A phenylalanine in a loop near the target's C terminus stood out at this site, its ring one of several hydrophobic side chains spread beside a stretch rich in lysine and arginine. The target was large ribosomal subunit protein uL23, and the binder was an 85-residue helical minibinder. All structures and binding effects described here were predicted by a model, and none was measured in an experiment.

Target sequence: MSSDPRDVLLAPVISEKSYGLLDQNKYTFLVPPESNKTQIKIAVEKVFNVRVLDVNTINRQGKRKRTRRGWGQRKNTKRAIVTVAPGDRIDIFGPPVS

Starting binder: PSYKEMLISYLERFLDLIRRLAREGDRKYIRMMRELTAEFERNIDNPVVAGFLMMMIYLVSGGADEDIAEAEEQTRNLIEFIRRQ

Folding the sequences together gives this model.
Amino acid sequence: MSSDPRDVLLAPVISEKSYGLLDQNKYTFLVPPESNKTQIKIAVEKVFNVRVLDVNTINRQGKRKRTRRGWGQRKNTKRAIVTVAPGDRIDIFGPPVS
Amino acid sequence: PSYKEMLISYLERFLDLIRRLAREGDRKYIRMMRELTAEFERNIDNPVVAGFLMMMIYLVSGGADEDIAEAEEQTRNLIEFIRRQ
Repeated sequence: MSSDPRDVLLAPVISEKSYGLLDQNKYTFLVPPESNKTQIKIAVEKVFNVRVLDVNTINRQGKRKRTRRGWGQRKNTKRAIVTVAPGDRIDIFGPPVS
Repeated sequence: PSYKEMLISYLERFLDLIRRLAREGDRKYIRMMRELTAEFERNIDNPVVAGFLMMMIYLVSGGADEDIAEAEEQTRNLIEFIRRQ
């Protein structure tokens, strides 16, 4: 079974907290709620060509009940804090390889 | 325009759609967000930003005000981060 990194979307999270974690080689991503730590590790390693030492996830459950208006369901979200090996860095904004 | 300016331009257009969605609640803005993302992918090879755009579309797709506000905040923060680079 192959892992396709395009199956795990990695949306960088930019905040004062996540920016402060960069000094510890820790990068924060919003990821699909159905993804697990192993899938996230593989995706980050393949997409960014880095070695991942650790993945911590933080789940936030959405509302399950319908509203009186029929829509407005809050989405489930998951954040991943990914620790990258010393000497490796994730470059979020590098130009494309020609 | 520079590579950085092109990224910011797309993100600002995306942010405007999120703001219109927040004000009007019309699901057409979600379709417009998808169309803008497709345009971005055709013109700029940046899978990180493309993934960000797709995740924001997922987040707003349920129509909850909190999720739309989160998408707006995250998009604004990314624009500011890119500007500082």

At the start, the binder's helix 3 lay across target L9, A11, P12 and L30 through F52, M54 and M55. The following loop and the start of helix 4 met target Q73, R74 and K75, while binder F81 and I82 reached that phenylalanine, F93. Each step made one or two swaps in the incumbent, the best binder so far, and was judged against it.

## Step 1: A64V

A64V, in the loop between helices 3 and 4, reduced predicted binding. Alanine had rested against target R74, and valine reached K65, G72 and Q73 as well. Elsewhere, binder S61 gained a hydrogen bond to target K75, but V48 lost target I92 and M55 lost target V31. The branched side chain may have nudged helix 3 out of its best fit. The starting design remained the incumbent.

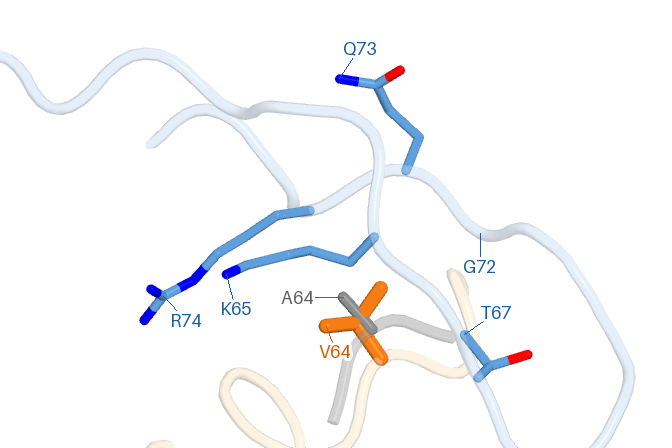
Binder swap A64V near target K65, G72, Q73 and R74, with the old side chain in gray, the new one in orange and the target's residues in blue. In every panel, a dashed line is a polar contact in that particular model; only those that persist from model to model count as bonds in the text.

## Step 2: V48L and L59V

With V48L and L59V, both in helix 3, the binder was predicted to bind far worse. V48 had nestled against target P12, F48 and I92, whereas L59 only grazed K75 and T77. The model could not place the variant reliably. Leucine may have crowded a space suited to valine, but neither swap could be blamed alone, and both were dropped.

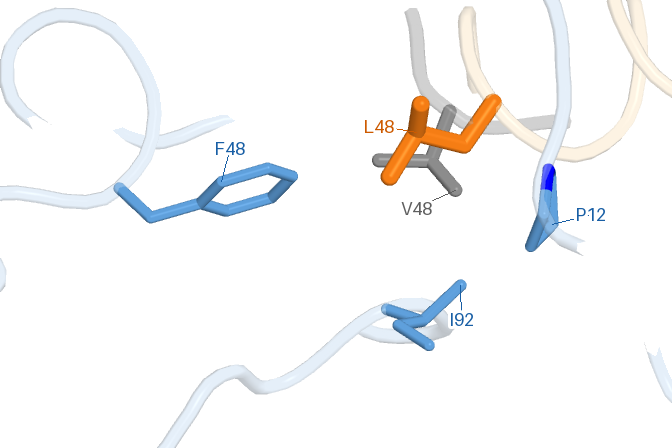
Binder swap V48L beside target P12, F48 and I92.

## Step 3: R27I and N77Y

Pairing R27I in helix 2 with N77Y in helix 4 was expected to hurt badly. R27 had lain against target W71, and N77 had touched target I14 and hydrogen-bonded to its backbone. No dependable bound structure emerged to show whether removing the long arginine or adding the bulky tyrosine mattered more. Neither was kept.

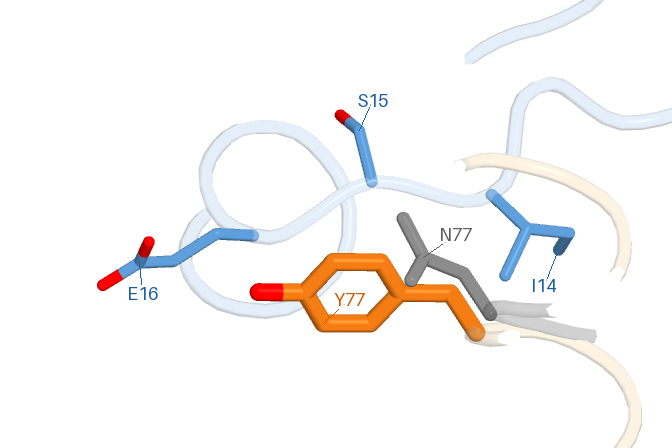
Binder swap N77Y near target I14, S15 and E16.

## Step 4: F81L

F81L, late in helix 4, left the binder much less likely to bind, by the model. The phenylalanine had spanned target I14, Y19 and F93, and without it the binder had no clear placement. Leucine is also hydrophobic, so the size and flat face of the ring were probably what this partly aromatic patch needed. F81 stayed.

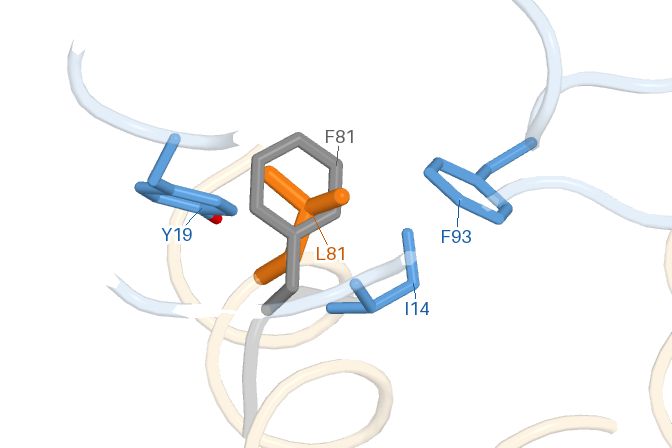
Binder swap F81L among target I14, Y19 and F93.

## Step 5: F81L and I82L

F81L together with the neighboring I82L was predicted to destabilize the complex severely. Both original side chains had leaned on target F93, and the variant's position on the target was again uncertain. Since F81L alone had caused a large loss, this showed only that I82L did not rescue it. The pair was discarded.

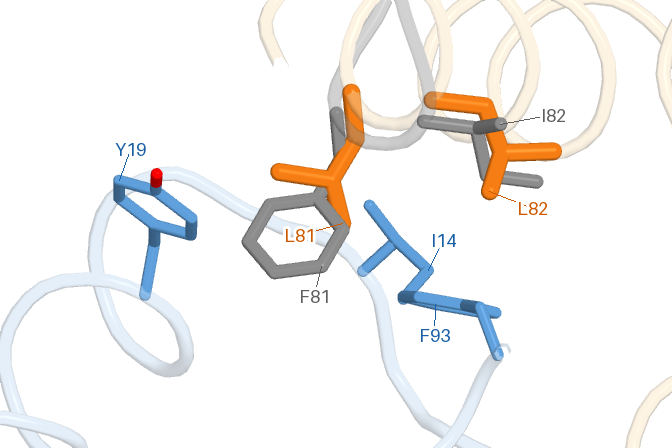
Binder swaps F81L and I82L by target I14, Y19 and F93.

## Step 6: F52V

Predicted binding was sharply reduced by F52V in helix 3. Phenylalanine had covered target A11 and P12, but valine reached only P12. Binder V48 traded target F48 for F93, M55 traded target L9 for L10, and Y3 lost target P95. These shifts suggested that the large ring had both filled space and held the helix in register. The swap was rejected.

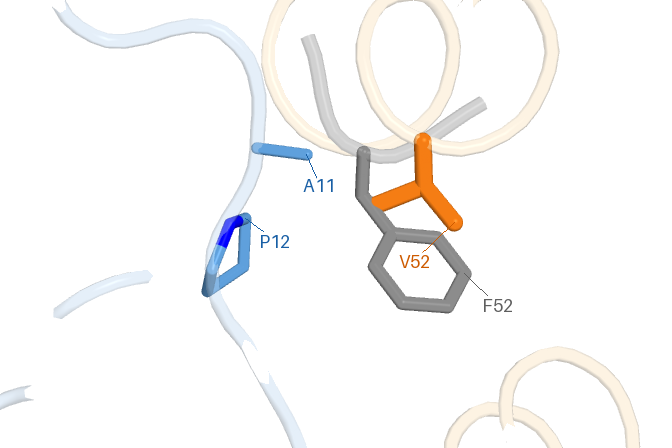
Binder swap F52V over target A11 and P12.

## Step 7: L59F

The binder carrying L59F, near the end of helix 3, was predicted to bind much worse. Leucine had only brushed target K75 and T77, and the variant yielded no trustworthy complex. The old contacts did not explain so large a loss, though a rigid ring may have lacked room there. L59 was retained.

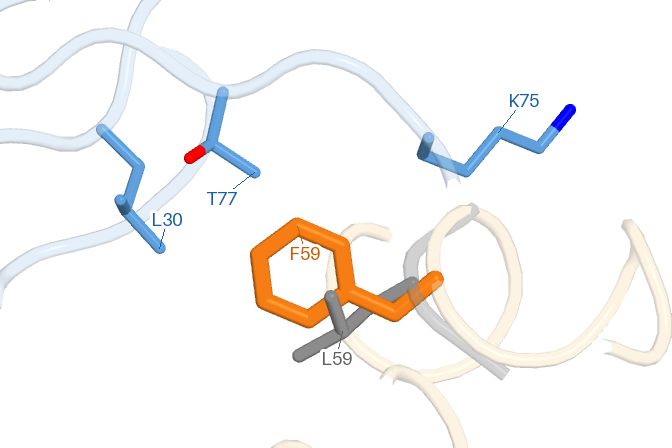
Binder swap L59F near target L30, K75 and T77.

## Step 8: Q74H

Q74H, in helix 4, improved predicted binding. Glutamine had hardly reached target V13, I14 and R79, whereas histidine settled against V13 and L30. Its flat ring plausibly covered those nonpolar side chains better than a flexible amide could. The charge pairing also changed: binder D67 gained a salt bridge to target R60, and E70 switched from target R79 to target R74. This design became the incumbent.

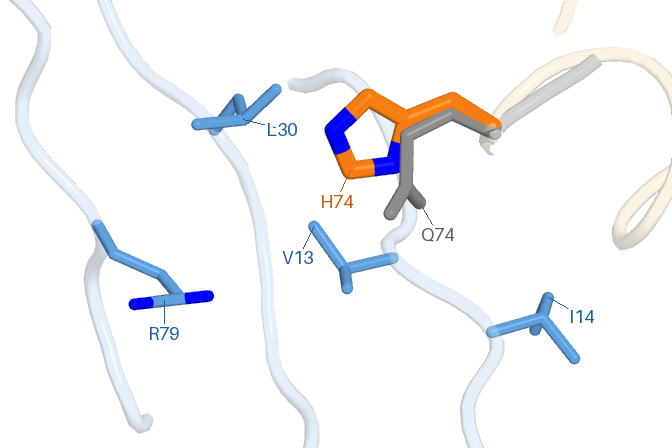
Binder swap Q74H beside target V13, I14, L30 and R79.

## Step 9: N77K

Predicted binding was essentially unchanged by N77K in helix 4. Lysine kept the contact with target I14 but gave up asparagine's hydrogen bond to its backbone. That bond therefore seemed dispensable, at least when a flexible side chain could still lie along I14. The incumbent kept N77.

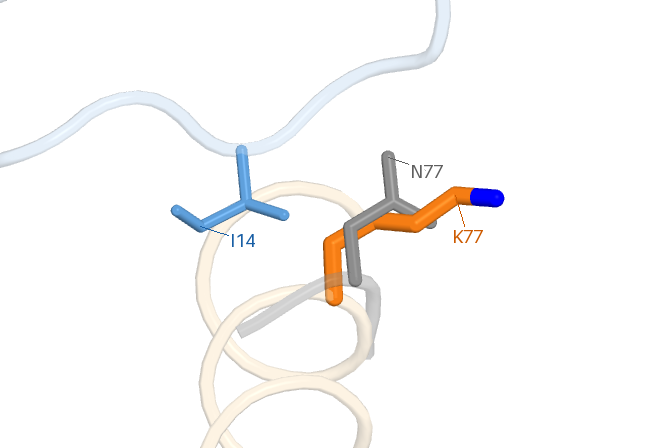
Binder swap N77K against target I14.

## Step 10: G62H and N77F

G62H, in the loop after helix 3, combined with N77F made the binder far less likely to bind, by the model. G62 had formed a backbone-to-backbone hydrogen bond with target Q73, and N77 had engaged target I14. The variant could not be docked with confidence.

Glycine permits turns that other residues strain to make, so histidine may have distorted the loop. Alternatively, position 77 may accept lysine but not a ring, which would fit step 3. Neither idea was isolated, and both swaps were dropped.

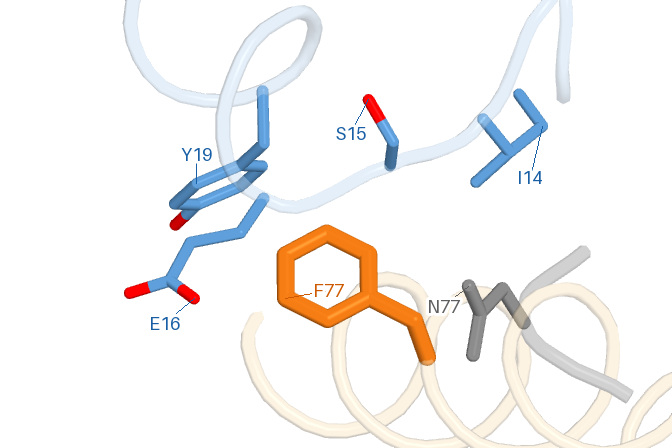
Binder swap N77F near target I14, S15, E16 and Y19.

## Step 11: R23Y and M55F

R23Y in helix 1 and M55F in helix 3 were together predicted to destabilize the complex greatly. R23 had made no lasting contact with the target, while M55 had fitted among target L9, A11, L30 and V31. No reliable arrangement was found for the variant. Its central location made M55 the likelier cause, though this pair could not establish that. The incumbent stood.

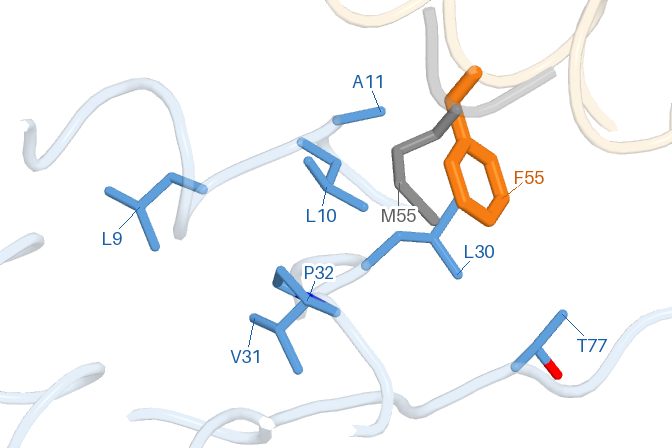
Binder swap M55F amid target L9, A11, L30, V31 and P32.

## Step 12: A64S

A64S was expected neither to help nor to hurt. In the loop before helix 4, serine rested on target R74 just as alanine had. Taken with the valine of step 1, this suggested that staying small mattered more here than being nonpolar. The swap was not adopted.

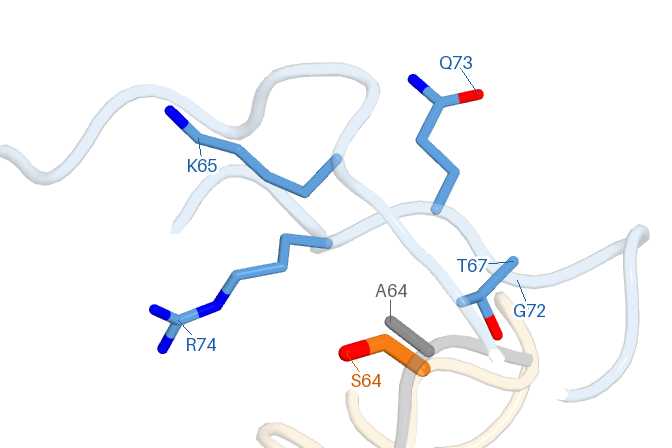
Binder swap A64S near target K65, G72, Q73 and R74.

## Step 13: M55W

With M55W, predicted binding was greatly reduced. Methionine's slim, flexible chain had threaded from helix 3 between target L9, A11, L30 and V31. The tryptophan variant had no well-defined place on the target, probably because its broad, rigid ring system could not follow the same path. M55 stayed.

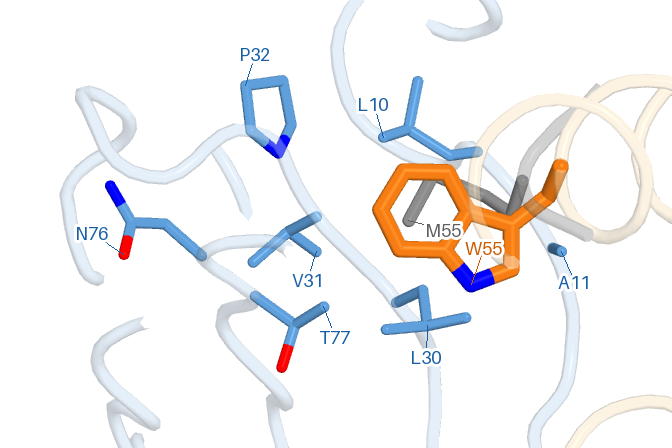
Binder swap M55W near target A11, L30, V31, P32 and T77.

## Step 14: R23L and M55F

The combination of R23L and M55F was expected to hurt severely. As in step 11, it replaced a helix 1 arginine with no steady target partner and the methionine lodged by target L9 and L30, and it left the complex unresolved. A similar result with either leucine or tyrosine at 23 pointed toward the shared M55F. Neither swap was carried forward.

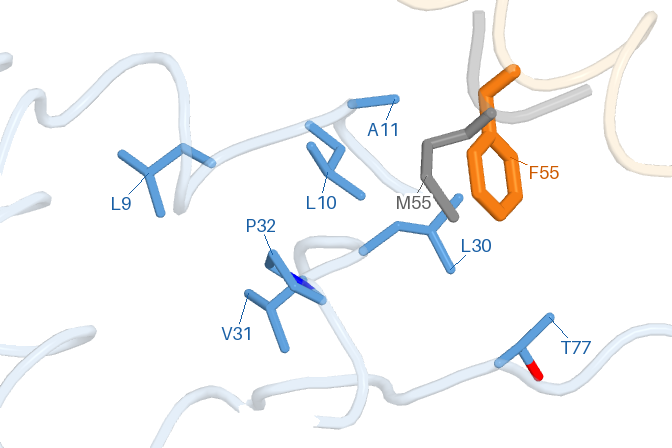
Binder swap M55F beside target L9, L10, A11, L30 and V31.

## Step 15: M55F

On its own, M55F gave a binder predicted to bind far worse. Once more, losing the methionine's fit against target L9, A11, L30 and V31 left no credible bound structure. This swap was thus enough to account for steps 11 and 14, leaving the effect of position 23 unknown. Like tryptophan, phenylalanine appeared too wide or stiff for the pocket, and it was rejected.

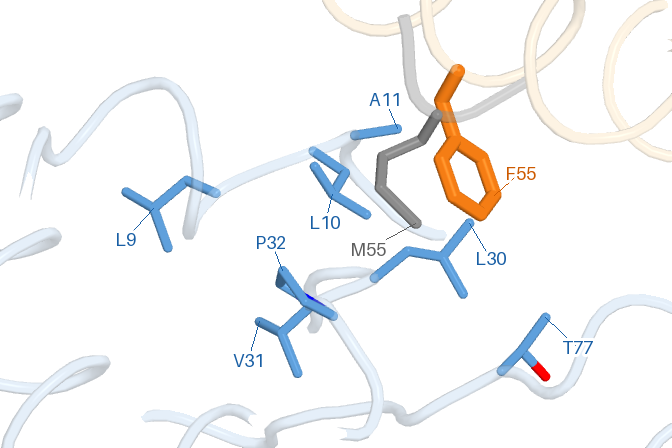
Binder swap M55F facing target L9, A11, L30, V31 and T77.

## Step 16: G51S and M54K

G51S and M54K, a turn apart on helix 3, were predicted to stabilize the complex. Glycine had scarcely touched target L9, L10 and A11, while serine made firm contact with L9 and L10. Lysine kept methionine's contact with L9, presumably through its hydrocarbon stem.

Serine may have filled a small gap, and lysine may have suited a partly exposed edge, but the credit could not be divided. Both swaps joined Q74H in the new incumbent.

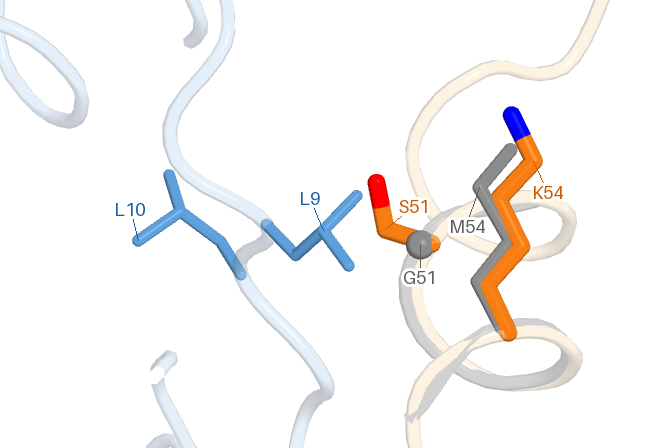
Binder swaps G51S and M54K against target L9 and L10.

## Step 17: A64S

Made in the new incumbent, A64S left predicted binding about the same. The loop residue touched target R74 before and after, and the added hydroxyl found no hydrogen-bond partner on the target. Alanine was kept.

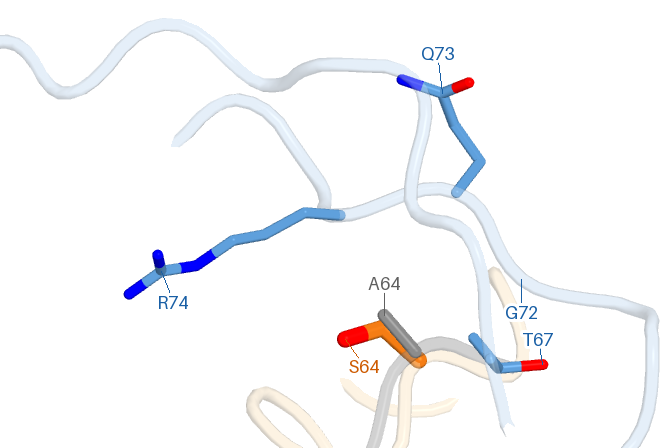
Binder swap A64S near target T67, G72, Q73 and R74.

## Step 18: V49I

With V49I in helix 3, the binder was about as likely to bind, by the model. Valine had made no consistent target contact, and the longer isoleucine only skimmed target I92. The extra carbon probably buried too little surface to matter, and the incumbent was unaltered.

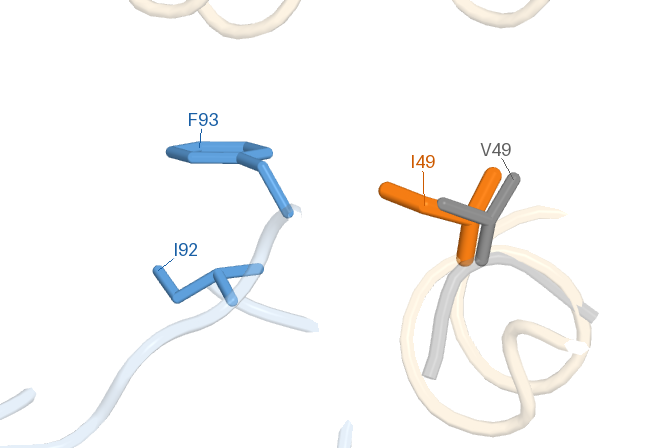
Binder swap V49I near target I92 and F93.

## Step 19: A64S and L78Y

A64S in the loop plus L78Y in helix 4 brought no clear change in predicted binding. Position 64 still touched target R74. L78 had lain against target F93, whereas tyrosine instead hydrogen-bonded to the backbone of I92. Binder Y3 also picked up target V97, and V48 picked up target G94. With A64S neutral by itself, the tyrosine seemed to exchange nonpolar contact for a polar bond of similar worth. Neither swap was kept.

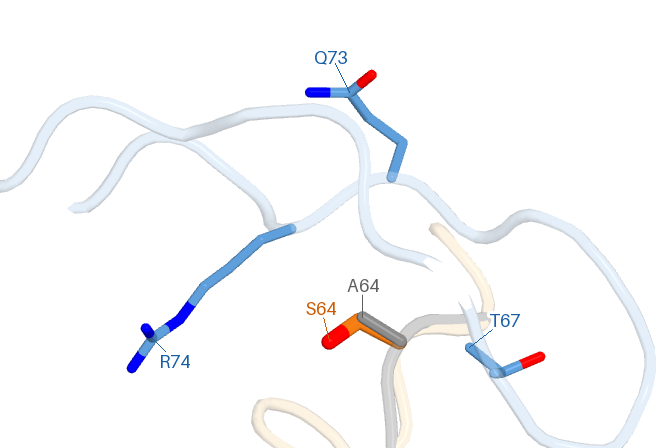
Binder swap A64S beside target T67, Q73 and R74.

## The resulting design

The best design was the incumbent from step 16, carrying G51S, M54K and Q74H. It was predicted to bind better than the start, and its interface was modelled with confidence.

Final binder: PSYKEMLISYLERFLDLIRRLAREGDRKYIRMMRELTAEFERNIDNPVVASFLKMMIYLVSGGADEDIAEAEEHTRNLIEFIRRQ

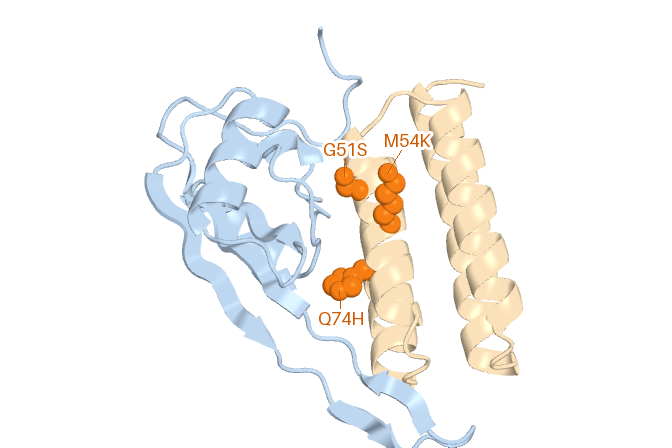
The whole final complex, with the target in pale blue, the binder in pale orange and the side chains that differ from the start as orange spheres.

## What this target wanted

The predictions favored hydrophobic side chains of particular shapes: the F52 ring over target A11 and P12, flexible M55 among target L9, A11, L30 and V31, and the F81 ring against target I14, Y19 and F93. Histidine at binder position 74 was preferred to glutamine beside target V13 and L30, and S51 with K54 was favored as a pair by target L9 and L10.

Around these, the modelled interface used binder V48 against target P12, F48 and I92, and L78 and I82 against target F93. Binder Y58, G62 and D67 hydrogen-bonded to the target backbone, and acidic D65, E66, D67 and E70 paired with the target's basic R60, K65, R69 and R74, although those bonds were not tested singly.

Position 64 did best with small alanine or serine, and the model tolerated isoleucine at 49, lysine at 77 and tyrosine at 78. It disfavored smaller aliphatic side chains at 52 and 81, aromatic rings at 55 and 59, and valine at 64. Rings at 77, G62H, V48L, L59V and R27I also called for caution, though each was seen only alongside another swap.